User: How does the starting design sit on its target, an addiction module toxin of the RelE/StbE family from Coriobacteriales?

Target: MFEIKVEAQFKVDYKRTMRMHPQLKSEFKAAVAELVAHGSLPAEYGAHELSNPGGNYNGHIDFHLSDGLVDVVVLYLPHKTNPMIRLVRMGTHQELFQGPLG

Starting minibinder: QLSIEEYFAALRKYLKENGPAYDDELEAGIDAIEKYFLENGGTMDEVITALEDLMADNSNFAFEDLLKFEVKLQKQ

Folding the sequences together gives this model.
């Protein structure tokens, strides 16, 4: 069993995202259930580690929620040694990575 | 599927047993939300949204506890 922690900014991101796309709540919670149980996600979530040079989120893992109209990214950081997952950010790829000058 | 009353009873039990941040202020906020929805009606999605807002704003670990509680309910 893995512990879940959230960043303060994740709570802001969650409220914004789920108000705009409430249909994604159940898929998000299913993903969290997988993280709590296994510390990892099934392949359909598209999880992969970020490693871009100069990127702000290197070492974080992103995964995707989709309602067919919008693609929402969730960023999380697994603890190096403890069974704990930290939820860091949520939003569209543009909101998280491609905003004006960062 | 739980009624609103059953949901809140299960939530309080979970928080008392598993949530170190469960204090009088959080309990009062939960009580106010339950009272509002029992008096005015609403969907379970609206109830959960109100709880998420309550717990995101003022409690250090209450949001994580609500999330874990809801994940536990989905497994049943």
């Amino acid at each position: 069993m893995f512990e879940i922690k959230v960043e303060a900014q994740f709570k802001v991101d969650y409220k914004r995202t789920m108000r705009m796309h409430p249909q994604l709540k159940s898929e998000f919670k299913a993903a969290v259930a997988e993280l709590v149980a296994h510390g990892s996600l099934p392949a359909e979530y598209g999880a992969h580690e970020l490693s871009n040079p100069g990127g702000n989120y290197n070492g974080h893992i992103d995964f995707h929620l989709s309602d067919g109209l919008v693609d929402v990214v969730v960023l999380y950081l697994p603890h190096k040694t403890n069974p704990m997952i930290r939820l860091v950010r949520m939003g569209t790829h543009q909101e998280l990575f491609q905003g004006p000058l960062g | 599927q739980l009624s609103i009353e059953e949901y809140f009873a299960a939530l309080r039990k979970y928080l008392k047993e598993n949530g170190p941040a469960y204090d009088d202020e959080l309990e009062a906020g939960i009580d106010a939300i339950e009272k509002y929805f029992l008096e005015n009606g609403g969907t379970m999605d609206e109830v959960i949204t109100a709880l998420e807002d309550l717990m995101a704003d003022n409690s250090n670990f209450a949001f994580e506890d609500l999330l874990k509680f809801e994940v536990k309910l989905q497994k049943q």

Advisor: Binder helix 4 lays F63, L67 and V71 across a largely hydrophobic surface that includes target V6, Y14, F28 and V32. On binder helix 3, E52, D53 and D57 pair with target lysines and an arginine. All structures and binding outcomes here come from computation rather than experiment. Each round is compared with the reference, the best design so far.

User: Binder A56 touches target K11, D57 and E70 pair with target K15 and K29, and F63 rests on target V6, K11 and Y14. True or false: combining A56G, D57S, F63E and E70D changes binding very little.

Advisor: False; predicted binding deteriorates sharply, and no reliable pose emerges. Burying a charge at position 63 could be costly, but the mutations cannot be judged separately.

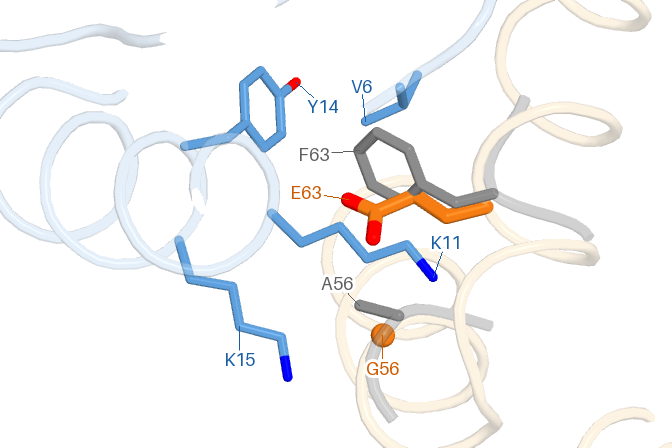
Binder F63E and A56G near target V6, K11, Y14 and K15, with old side chains gray, new ones orange and target residues blue. Only one of the repeated predictions is pictured each time, with dashes for its possible hydrogen bonds; the text follows the consensus of the predictions, so the two can differ.

User: Binder K68 pairs with target E3, while M55, F61 and K75 graze target K11, K5 and A37. Should I prioritize M55Q, F61W, K68Q and K75E together?

Advisor: No, deprioritize them; predicted binding falls steeply. Q68 only brushes target I4, and the other three hold no contact. Giving up interactions without replacing them may explain the drop.

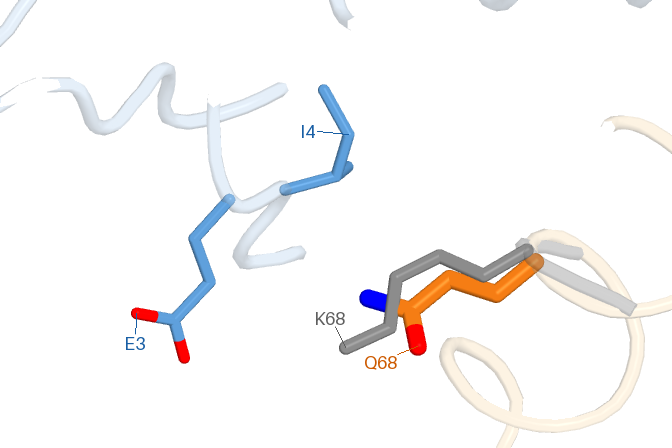
Binder K68Q beside target E3 and I4.

User: Tell me whether E5K, P20K, N60D and K68M affect binding. Of the original residues, only K68 holds a contact, with target E3.

Advisor: They seem to: modelled binding improves, making this the reference. M68 nestles against target I4 and V36, and D60 grazes target K11. Hydrophobic packing may outweigh the lost salt bridge, though no single mutation can take the credit.

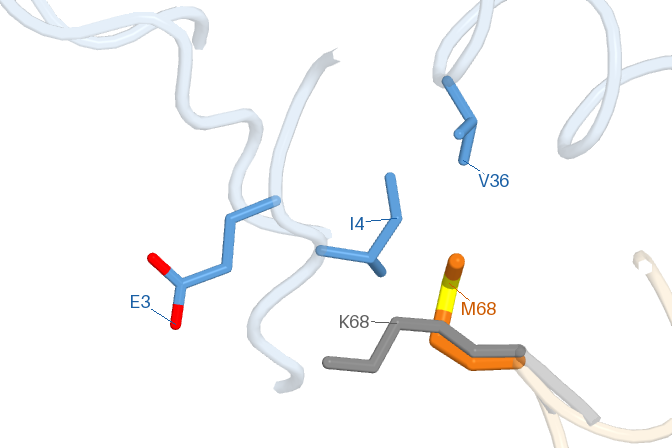
Binder K68M with target E3, I4 and V36.

User: Binder F8, in helix 1, makes no lasting target contact. True or false: F8I changes binding very little.

Advisor: False; predicted binding improves, and F8I is kept. I8 also stays off the target, but binder A56 gains a backbone hydrogen bond to target K11, and D60 meets target V6. The effect is probably indirect, perhaps through helix packing.

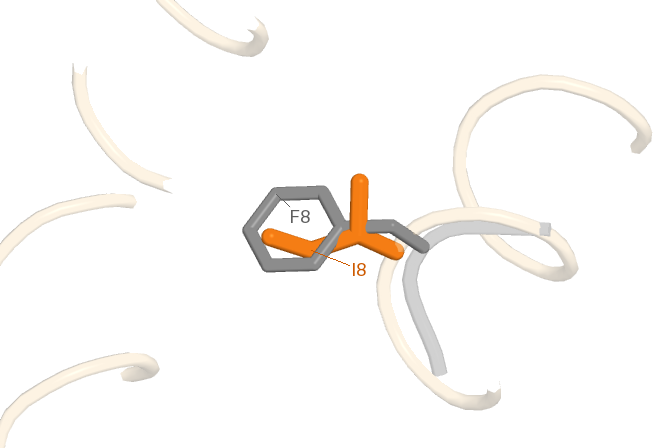
Binder F8I, with no target residue close enough to draw.

User: Binder D57, D60 and E70 pair with target K15, K11 and K29, and L67 touches target V32. Should I prioritize D57M, D60L, L67D and E70R?

Advisor: No; expected binding falls a long way, with no dependable pose. Removing three acids that face lysines, while charging a hydrophobic contact, plausibly spoils the match.

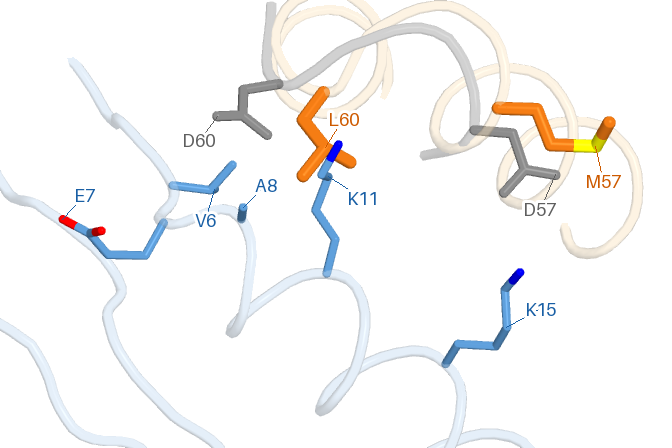
Binder D60L and D57M, laid onto the earlier design's pose, near target V6, K11 and K15.

User: Binder D57 pairs with target K15, while E64 lies against target K5 and hydrogen-bonds to the V6 backbone. Tell me whether D57F with E64D affects binding.

Advisor: It seems to: computed binding weakens greatly. F57 holds no contact, whereas D64 keeps the hydrogen bond and pairs with target K5. Neighboring contacts rearrange, so either the lost salt bridge or the shorter side chain at 64 could be responsible.

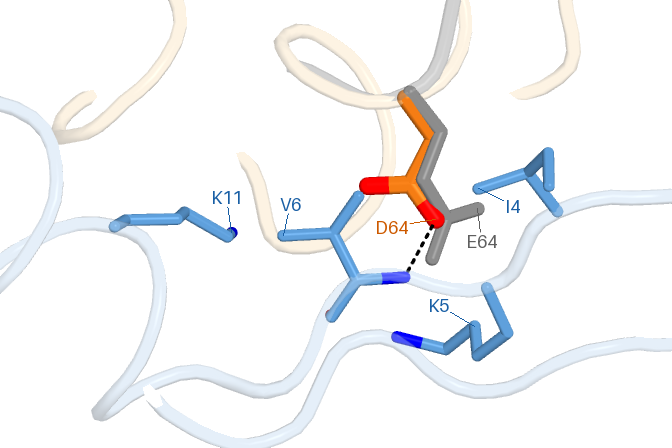
Binder E64D with target I4, K5, V6 and K11.

User: Binder D53 pairs with target R19, and F63 sits among target V6, F10, K11 and Y14. True or false: D53E with F63V changes binding very little.

Advisor: False; predicted binding deteriorates severely. E53 preserves its salt bridge, but V63 hardly reaches the target. Valine is probably too small for this site, although it is not tested alone.

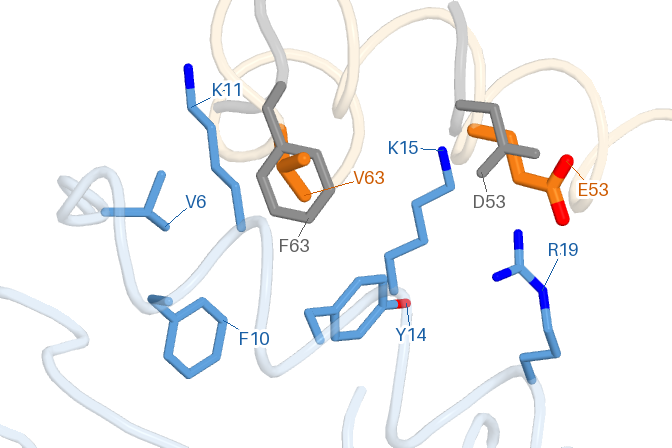
Binder F63V and D53E with target V6, F10, K11, Y14 and R19.

User: Binder F61 grazes target K5, and K75 rests on target A33. Should I prioritize F61H with K75Q?

Advisor: Yes, prioritize it; predicted binding rises, and both join the reference. Their own contacts stay the same, while binder Q74 gains a hydrogen bond to target S26 and V71 reaches target K29. Other contacts disappear, so a better seating of helix 4 is only a tentative explanation.

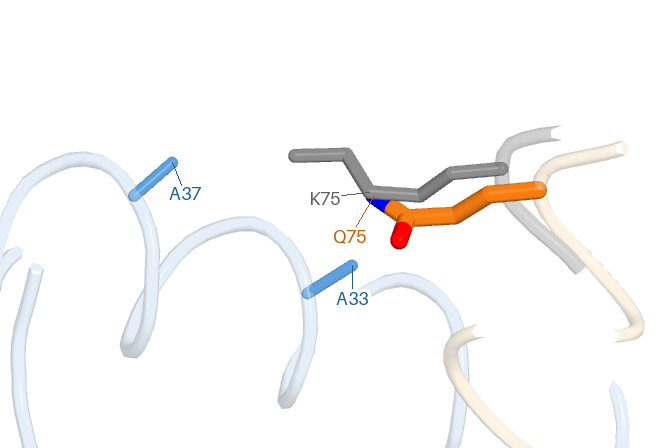
Binder K75Q near target A33 and A37.

User: Binder loop residue K20 pairs with target E3 near target K5. Binder Q74 hydrogen-bonds to target S26 and leans on K29. Tell me whether K20N with Q74T affects binding.

Advisor: It seems to: modelled binding weakens. N20 loses touch with the target, and T74 merely skims target A33. Either loss of polar contacts could matter.

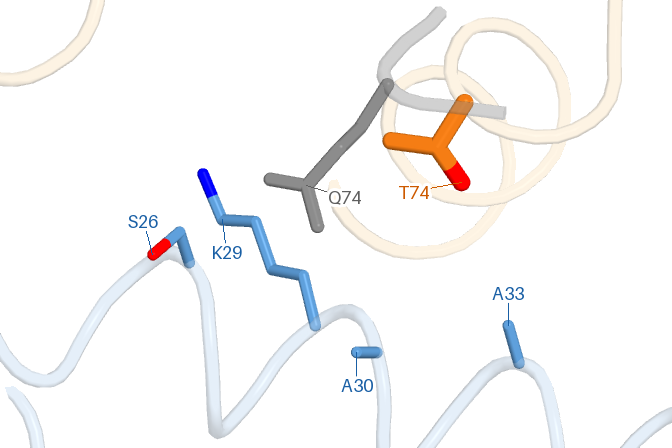
Binder Q74T with target S26, K29, A30 and A33.

User: Binder E64 now forms a salt bridge with target K5 as well as its hydrogen bond to the V6 backbone. True or false: E64Q changes binding very little.

Advisor: True, as predicted here, so the reference stays. Q64 retains the packing and hydrogen bond, suggesting that reach matters more than charge.

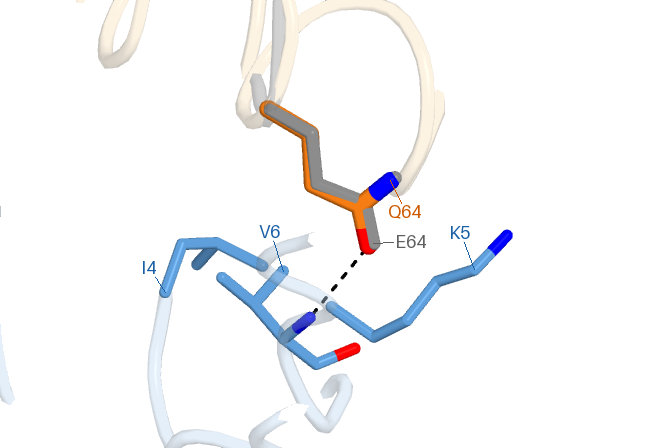
Binder E64Q beside target I4, K5 and V6.

User: Should I prioritize F63E alone, replacing the ring that contacts target V6, F10, K11 and Y14?

Advisor: No; predicted binding falls sharply. E63 touches only target K11, and binder D53 and A56 lose contacts too. This isolates position 63, where a carboxylate seems a poor substitute for a large hydrophobic ring.

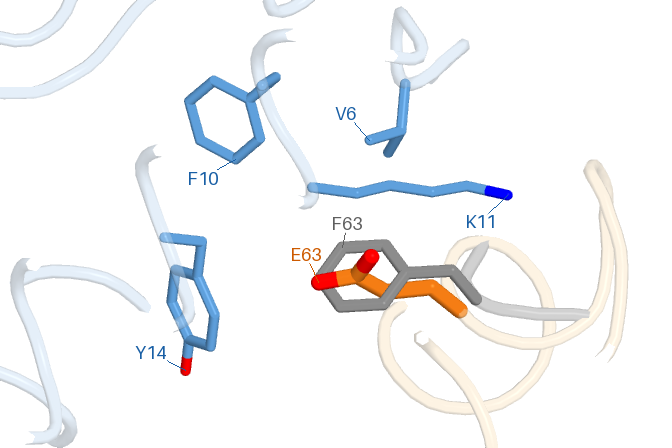
Binder F63E among target V6, F10, K11 and Y14.

User: Binder K72, in helix 4, has no stable target contact. Tell me whether K72A affects binding.

Advisor: It doesn't appear to in the predictions, and it is not kept. A72 also stays clear. Binder E64 loses its salt bridge to target K5, which again looks dispensable.

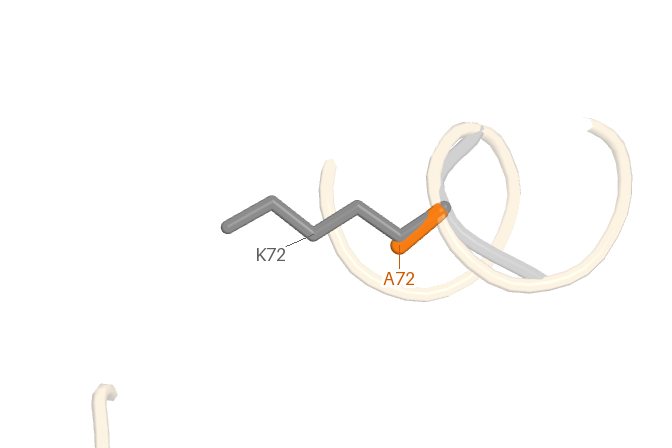
Binder K72A, with no target residue close enough to draw.

User: Binder loop residue D23 likewise lacks a lasting contact. True or false: D23T with K72A changes binding very little.

Advisor: False; computed binding deteriorates. Neither new residue engages the target, but contacts shift: binder L67 leaves target F28 for V32, and Q74 loses its bond to the target S26 backbone. Helix 4 may settle differently.

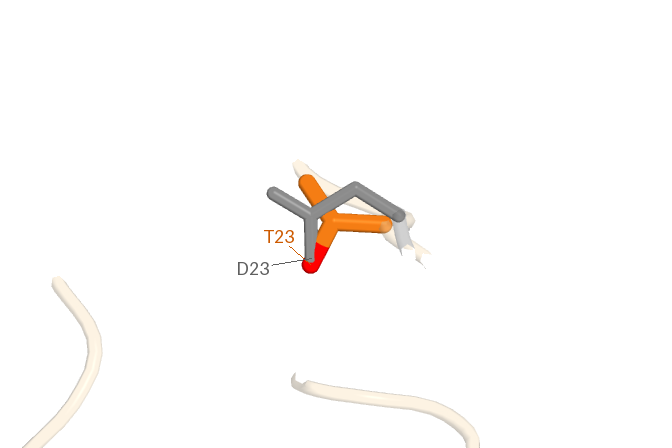
Binder D23T, with no target residue in drawing range.

User: Should I prioritize D23T with E25D? Binder E25, in helix 2, is also off the interface.

Advisor: No particular reason; predicted binding is about unchanged, and the reference stands. Neither residue gains a contact. D23T seems tolerable here, leaving its cost alongside K72A unexplained.

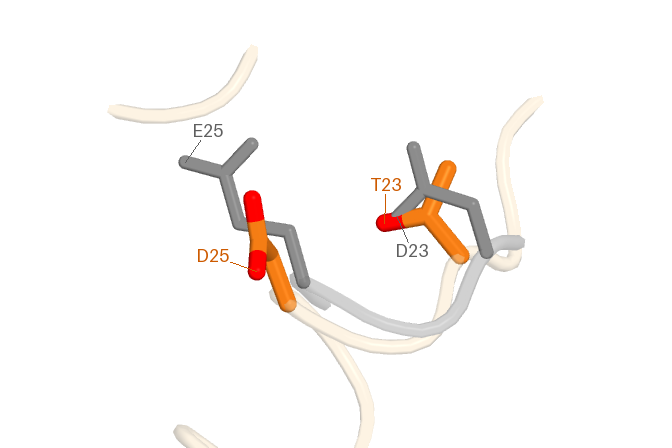
Binder D23T and E25D, with no target residue in drawing range.

User: Tell me whether Q74H affects binding, given that binder Q74 contacts target S26 and K29.

Advisor: It seems to: predicted binding weakens. H74 rests on target A30 instead, and binder L67 leaves target F28. Like threonine, histidine apparently cannot reproduce glutamine's hydrogen bonds to target S26.

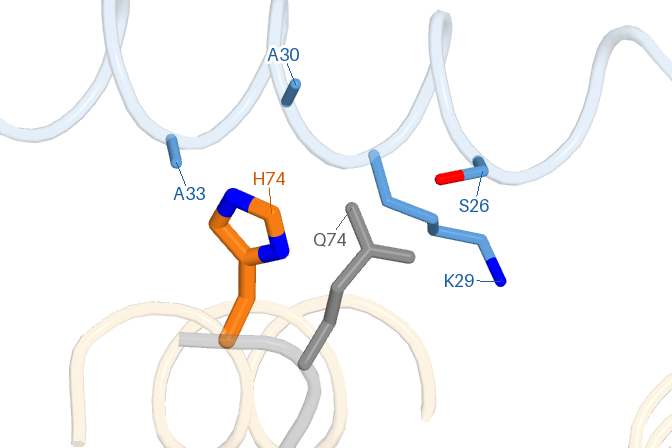
Binder Q74H with target S26, K29, A30 and A33.

User: Binder E52 contacts target Y14 and K25; A56, target K11; E64, target K5 and V6; and V71, target K29, V32 and A33. True or false: combining E52V, A56Y, E64W and V71W changes binding very little.

Advisor: False; modelled binding deteriorates greatly, leaving no trustworthy pose. Three bulky aromatics may crowd the interface while valine removes polar contacts, but their shares are unknown.

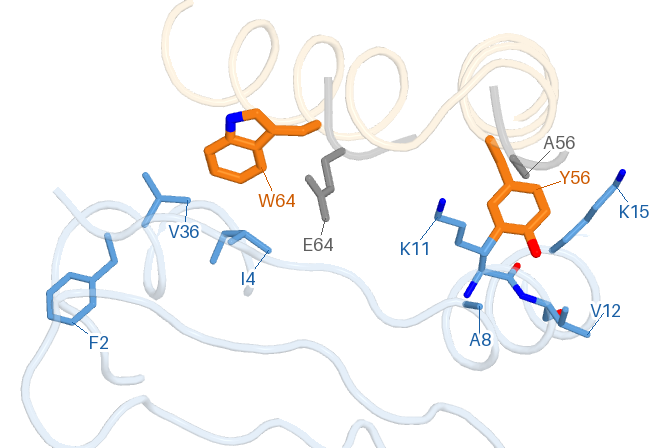
Binder E64W and A56Y near target F2, I4, A8, K11 and K15.

User: Which design comes out best, and what does this target want?

Advisor: The best carries E5K, F8I, P20K, N60D, F61H, K68M and K75Q. It is predicted to bind far better than the start, with a confidently modelled interface.

Final design: QLSIKEYIAALRKYLKENGKAYDDELEAGIDAIEKYFLENGGTMDEVITALEDLMADNSDHAFEDLLMFEVKLQQQ

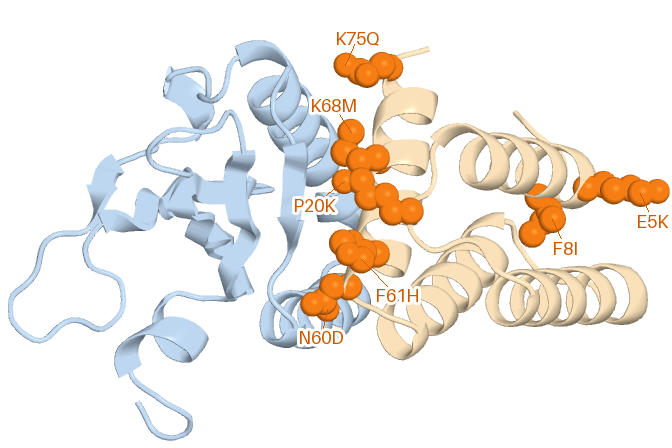
The whole final complex, with the target pale blue, the binder pale orange and side chains that differ from the start as orange spheres.

The predictions favor a hydrophobic face on binder helix 4. Its best-supported feature is the aromatic F63, against target V6, F10, K11 and Y14. Alongside it, L67 meets target F28, M68 meets target I4 and V36, and V71 meets target V32 and A33.

Around that face, they favor glutamine at binder position 74 for target S26, and glutamate or glutamine at 64 for the target V6 backbone. The best design also has a small A56 and acids at 52, 53 and 60 facing target K25, R19 and K11, though none is tested alone. Away from the interface, isoleucine is preferred to phenylalanine at binder position 8.

The predictions argue against shrinking or charging F63 and against losing the Q74 hydrogen bonds. Less certainly, they discourage stripping several acids that face target lysines or crowding close contacts with bulky rings.